Mutations in a nanobody against a Harpellales Myb-like domain-containing protein

The target is a Myb-like domain-containing protein from Harpellales: MEEEQERKWGEDEKMKLIKGLELYGIGHFREISENLLPNWSGNDLRVKCMRLIGRQNLQLYKEWKGTADDITHEYERNKAIGMKLDTWKGGVLVYDDDGLVLSAIEESNKLDPPFKL

The starting nanobody, numbered sequentially along its chain, is: QVQLVESGGGSVQAGGSLRLSCAASGSTSILFAMGWFRQAPGKEREGVAALLLYNGSTYYADSVKGRFTVSLDNAKNTVYLQMNSLKPEDTALYYCAASRIYSRYVLDPNIYKYWGQGTQVTVSA

Here is the predicted structure of the unmutated complex.
Amino acid sequence: MEEEQERKWGEDEKMKLIKGLELYGIGHFREISENLLPNWSGNDLRVKCMRLIGRQNLQLYKEWKGTADDITHEYERNKAIGMKLDTWKGGVLVYDDDGLVLSAIEESNKLDPPFKL
Amino acid sequence: QVQLVESGGGSVQAGGSLRLSCAASGSTSILFAMGWFRQAPGKEREGVAALLLYNGSTYYADSVKGRFTVSLDNAKNTVYLQMNSLKPEDTALYYCAASRIYSRYVLDPNIYKYWGQGTQVTVSA
């Protein structure tokens, strides 16, 4: 007999993470954990966020706040680049050795920035 | 380099239909989007319909939804605009355009680098 149920990641948890990204932003995963998802560490949520956004790392999204629609648009951007350059692996955009992925990201961001200024 | 050649323009009475074609040649593998734009005399160029090449998603200006359909023939590198239920206000010079940049703003002419010469569509009352 199991004495403690294992935590599970489902749609409810995903919706809470999305709400946390809207309220607190990327880079504030400890606050999201503490306020919305206490069974999941900040690092757990960072990893889940990489899959929501479709990026192998979130460095270019530091302090980014986005709605569910904004997150969808970033995912589609990253998937579009990854599929065109054959660098969409395991549900995320992976950097290539020749810098083509980074160049495509930078070109796209120039005219369609993730930070609305 | 990408070259775009439009065809299919002409004159038609209101309620009629036309089909525009845009053949793309050259380095077409670099493209993320193709679309149709129009410019009436004295007005700004505006987005009409566009599609994303990687997944086939389509986008339409509100003024043409339900009447116009954009489609792609990958084998011919050709994008079509089927225009039904045409109105006099659809009269314009129609341009095919293509972009090497991914953007969610696919009806914004500013993301497009490659442009055709345009084909005239005239809809009489």

All structures and binding effects described here are computed, and none has been measured.

The first variant carries K113->S, at a CDR3 lysine that makes no lasting contact with the target. Relative to the parent sequence, the mutation is likely neutral for predicted binding. Serine makes no lasting contact either, which may explain the indifference, and K113 stays.

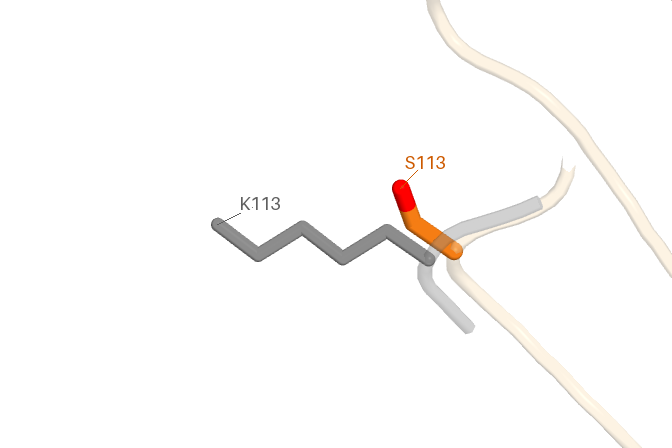
K113->S is shown with the old side chain gray and the new one orange; target residues, blue in other close-ups, are too distant to draw. Dashes in these pictures mark polar contacts in a single prediction; only those that persist from model to model count as bonds in the text.

Y105->L replaces a CDR3 tyrosine that rests against target D112. It probably impairs binding severely, as modelled. The variant cannot be placed reliably on the target, suggesting that branched leucine is a poor substitute for the broad, flat ring and its hydroxyl. Y105 is retained.

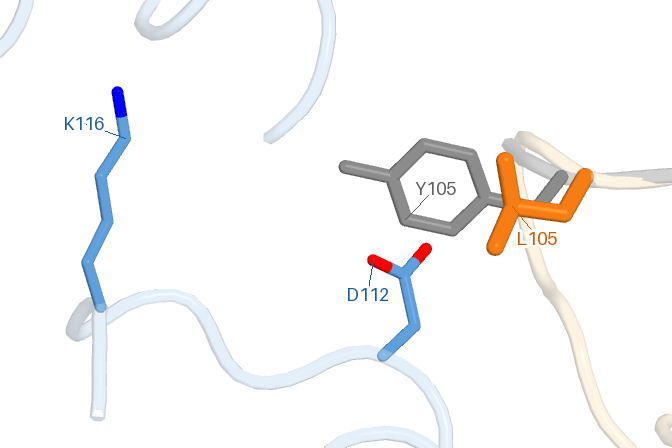
Y105->L is shown with target D112 and K116.

Y102->R and Y105->V alter two CDR3 tyrosines. Y102 lies against target E76, R77 and A80 and has a backbone hydrogen bond to target S108, while Y105 touches target D112. The variant is expected to lose much of its affinity, and its binding geometry is uncertain. Losing aromatic surface is a plausible cause, but since mutating Y105 alone can be so damaging, the role of Y102 remains unresolved.

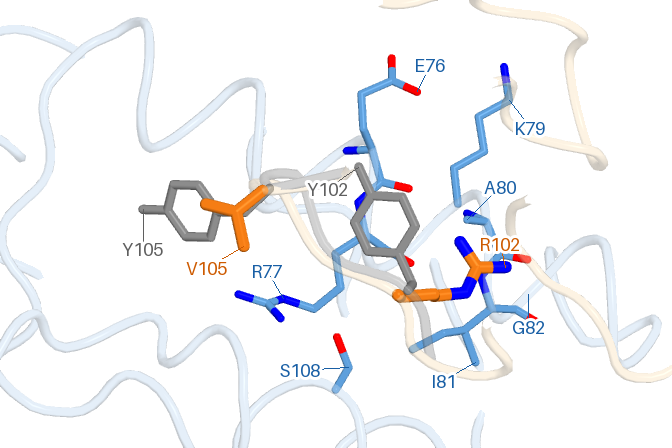
Y102->R and Y105->V are overlaid on the parent pose, with target residues including E76, R77, A80 and S108.

The next variant pairs Y54->L with I101->V. In CDR2, Y54 hydrogen bonds to target E76 and contacts target A80 and M83; in CDR3, I101 meets target S108 and L111. Binding drops, according to the model, and the pair is set aside. V101 keeps its neighbours and adds target E107, but L54 touches only target A80. Binder Y102 and R104 also lose their backbone hydrogen bonds to target S108 and D112, respectively, and R104 loses its hydrogen bond to target H73. Leucine's shorter reach and missing hydroxyl may loosen the fit, although neither mutation is isolated.

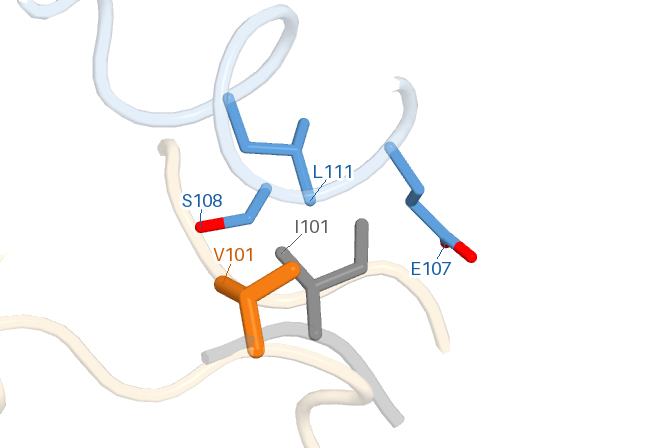
I101->V is shown with target E107, S108 and L111.

Consider S103->N with Y105->M. Both original CDR3 residues touch target D112, and S103 also hydrogen bonds to it. The pair tends to worsen predicted binding greatly, leaving no dependable picture of the complex. Asparagine may be too bulky for the serine's place, or flexible methionine may fail to replace the ring.

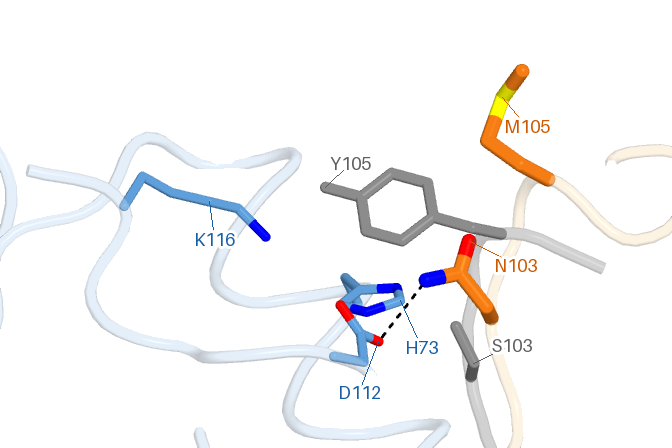
S103->N and Y105->M are shown with target H73, D112 and K116.

Y54->R and Y102->Q replace two tyrosines that both contact E76 and A80 on a target helix. The computed outcome is a large loss of binding. No convincing arrangement emerges. Long polar side chains probably cover the small, nonpolar alanine less well than rings do, even though arginine could in principle pair with the glutamate.

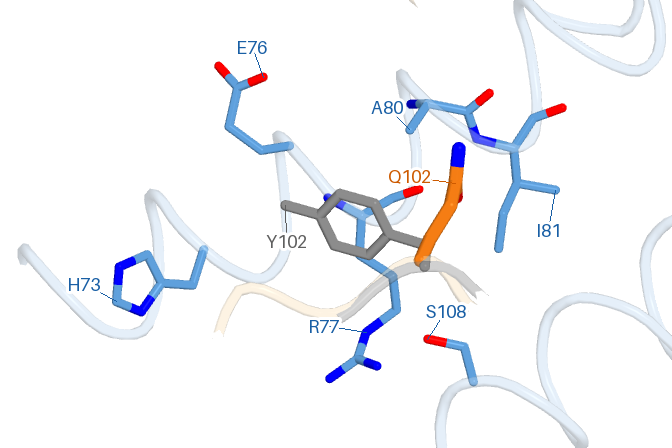
Y102->Q is overlaid on the parent pose, with target H73, E76, R77, A80, I81 and S108.

I30->V shortens a CDR1 residue that only grazes target K84, while Y102->P removes the ring lying on target E76, R77 and A80. Together they are predicted to be strongly detrimental relative to the parent sequence. The new contacts cannot be assigned. Proline restricts the backbone and lacks an amide hydrogen, so it could distort CDR3, though a contribution from V30 cannot be excluded.

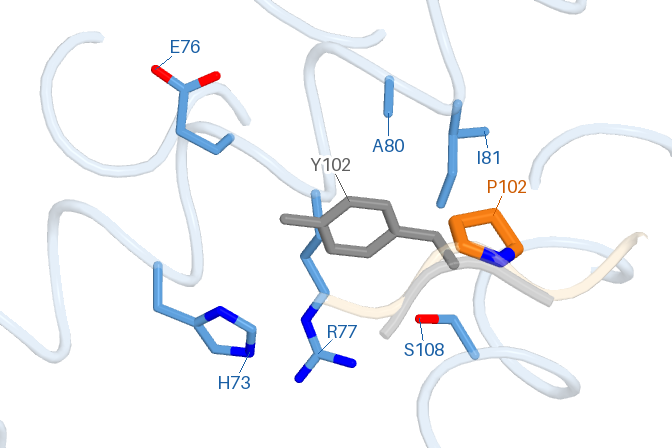
Y102->P is shown with target H73, E76, R77, A80, I81 and S108.

S29->T and S103->D change two serines: the first, in CDR1, has a backbone hydrogen bond to target K84, and the second hydrogen bonds to target D112. The pair probably impairs modelled binding severely. The nanobody finds no well-defined position. Repulsion between the new aspartate and target D112 is a reasonable inference, since threonine could preserve a backbone bond, but the two effects are not separated.

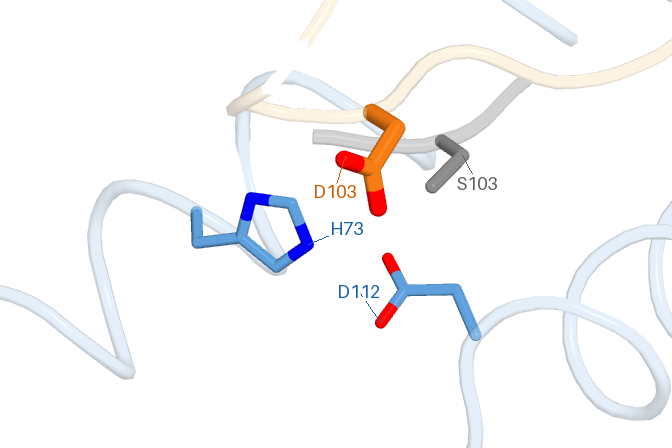
S103->D is shown with target H73 and D112.

I101->V is now combined with N110->E, also in CDR3. I101 contacts target S108 and L111, and N110 just brushes that leucine. The variant is predicted to gain affinity and becomes the parent sequence. V101 again meets target E107, S108 and L111, while E110 has no persistent partner. The smaller valine may sit better against this helix, or glutamate may act indirectly. Because valine also appears in the weaker variant with Y54->L, it does not guarantee a gain.

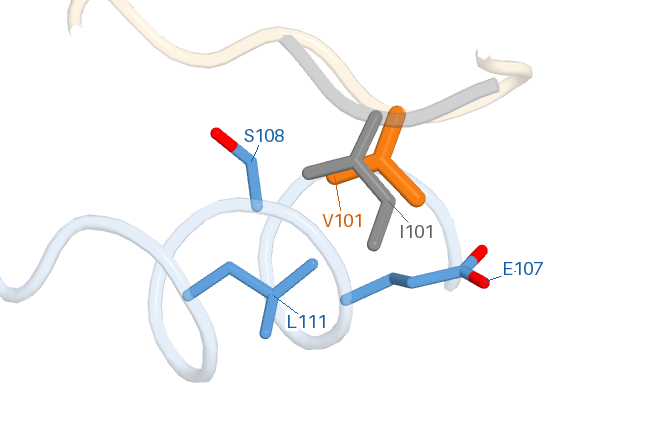
I101->V is shown with target E107, S108 and L111.

On this background, G56->E is tried with R100->K. G56 in CDR2 has no stable target contact, whereas R100 in CDR3 forms a salt bridge with target E107. Binding rises in the model, and both mutations enter the parent sequence. Neither E56 nor K100 engages the target steadily, so the salt bridge is gone. The contacts do not explain this gain.

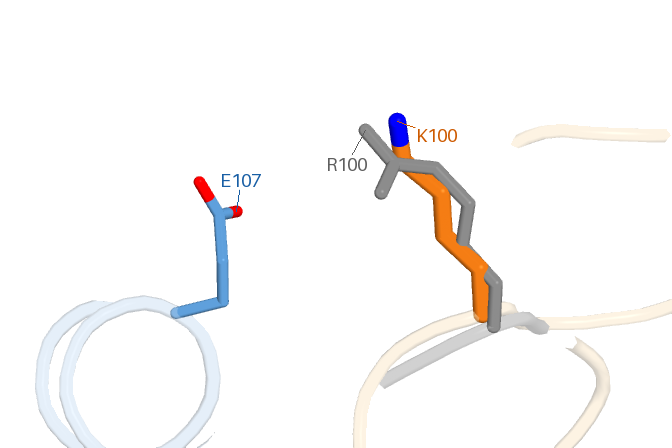
R100->K is shown with target E107.

Consider F32->I with Y102->Q. F32 in CDR1 rests on target A80, I81 and K84, and Y102 now lies against target H73, E76, R77 and A80. The combination tends to worsen computed binding sharply and is discarded. No trustworthy pose remains, plausibly because two rings covering adjoining parts of one helix are removed at once.

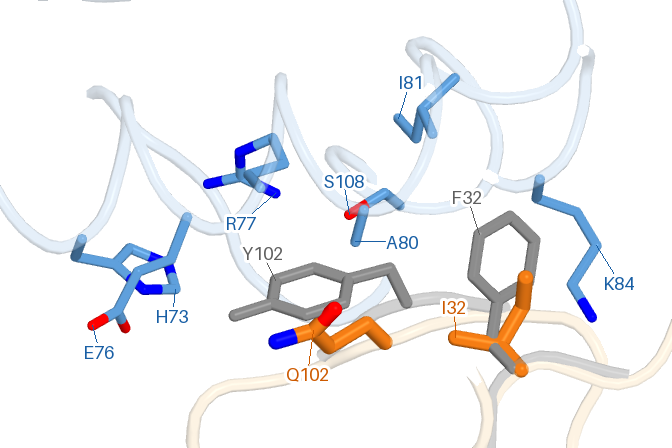
F32->I and Y102->Q are overlaid on the parent pose, with target residues including E76, R77, A80, I81 and K84.

I111->G removes a CDR3 side chain that touches target L111. The predicted outcome is no real change in binding, and the parent sequence keeps I111. Glycine scarcely reaches the leucine, but binder E110 now settles against it, perhaps making up for the lost contact.

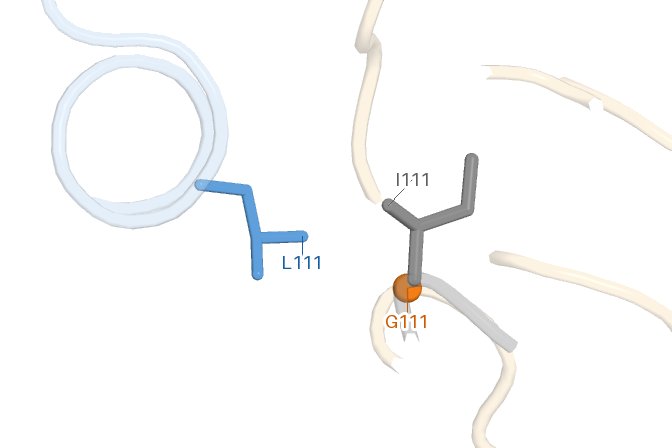
Binder I111->G is shown with target L111.

Y102->Q is next paired with R104->H in CDR3. Y102 covers the target helix between H73 and A80. R104 touches and hydrogen bonds to target H73 and holds target D112 through a salt bridge and a backbone hydrogen bond, despite lying near the positive target R77. In the prediction, the pair is likely to be highly detrimental. The variant has no reliable placement. Histidine is shorter and mostly uncharged, so a lost salt bridge may compound the loss of the tyrosine.

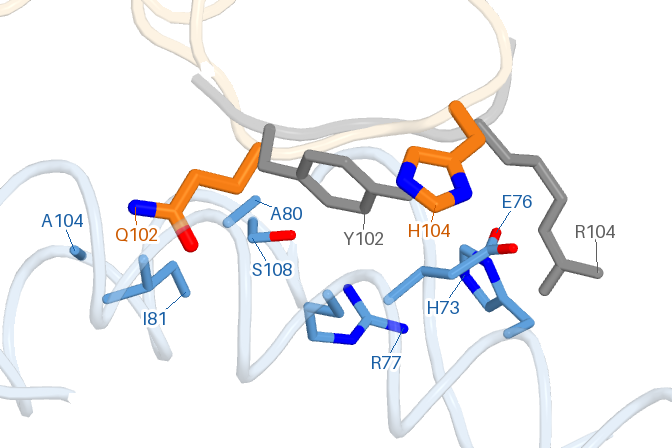
Y102->Q and R104->H are overlaid on the parent pose, with target residues including H73, E76, R77, A80 and S108.

L52->Q changes a CDR2 leucine that has no sustained contact with the target. It probably improves binding, as modelled, and joins the parent sequence. Glutamine makes no sustained contact either, so the gain belongs to this mutation but has no evident source at the interface. An effect on loop shape is one possibility.

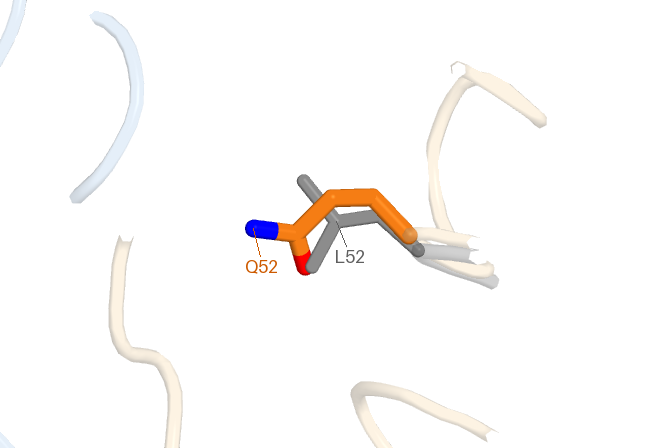
L52->Q is shown with no target residue near enough to draw.

K100->R restores the original arginine, accompanied by D108->S; neither outgoing CDR3 residue touches the target consistently. The variant is expected to keep about the affinity of the parent sequence, which stays unchanged. R100 regains its salt bridge with target E107, while binder S108 finds no steady partner. The bridge appears to add little, unless the serine offsets its benefit.

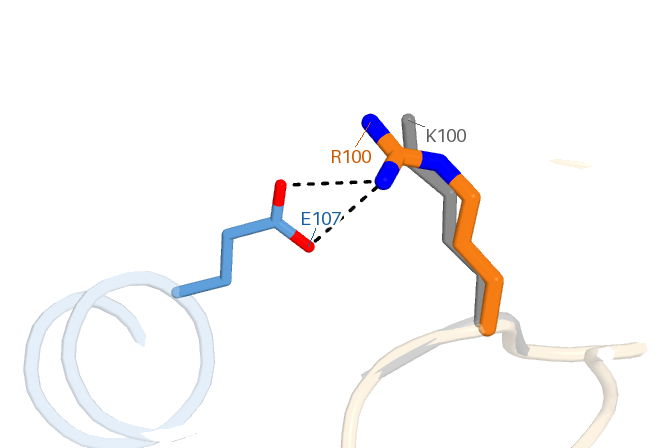
K100->R is shown with target E107.

The best design overall carries L52->Q, G56->E, R100->K, I101->V and N110->E. It has a confidently modelled interface and is predicted to bind far better than the starting nanobody. Its sequence is: QVQLVESGGGSVQAGGSLRLSCAASGSTSILFAMGWFRQAPGKEREGVAALQLYNESTYYADSVKGRFTVSLDNAKNTVYLQMNSLKPEDTALYYCAASKVYSRYVLDPEIYKYWGQGTQVTVSA

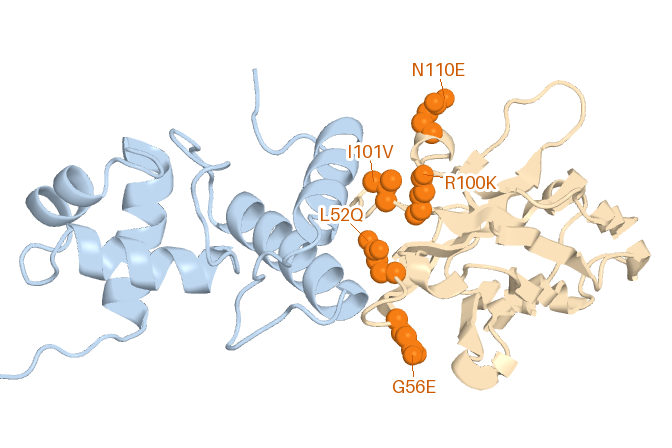
The final complex is shown with the target pale blue, the binder pale orange and the mutated side chains as orange spheres.

The predictions favor a binder that covers the target helix around A80 with aromatic side chains, here F32, Y54 and Y102, with the Y54 hydroxyl available to target E76. Binder S29 and L31 add backbone hydrogen bonds to target K84. Around target D112, they favor a small hydrogen bond donor at binder position 103, a long positive side chain at 104 and tyrosine at 105. Of these positions, only 105 is mutated alone, so the other preferences rest on contacts and paired mutations.

A compact nonpolar residue at binder position 101 suits the target helix bearing E107, S108 and L111, while the salt bridge from binder position 100 and the side chain at 111 appear dispensable. The predictions argue against exchanging the interface rings for aliphatic or flexible polar side chains and, more tentatively, against proline at binder position 102 or an acid facing target D112. They favor preserving this core and varying its surroundings, since every gain includes a polar or acidic replacement at a binder position with little or no target contact: 52, 56 or 110.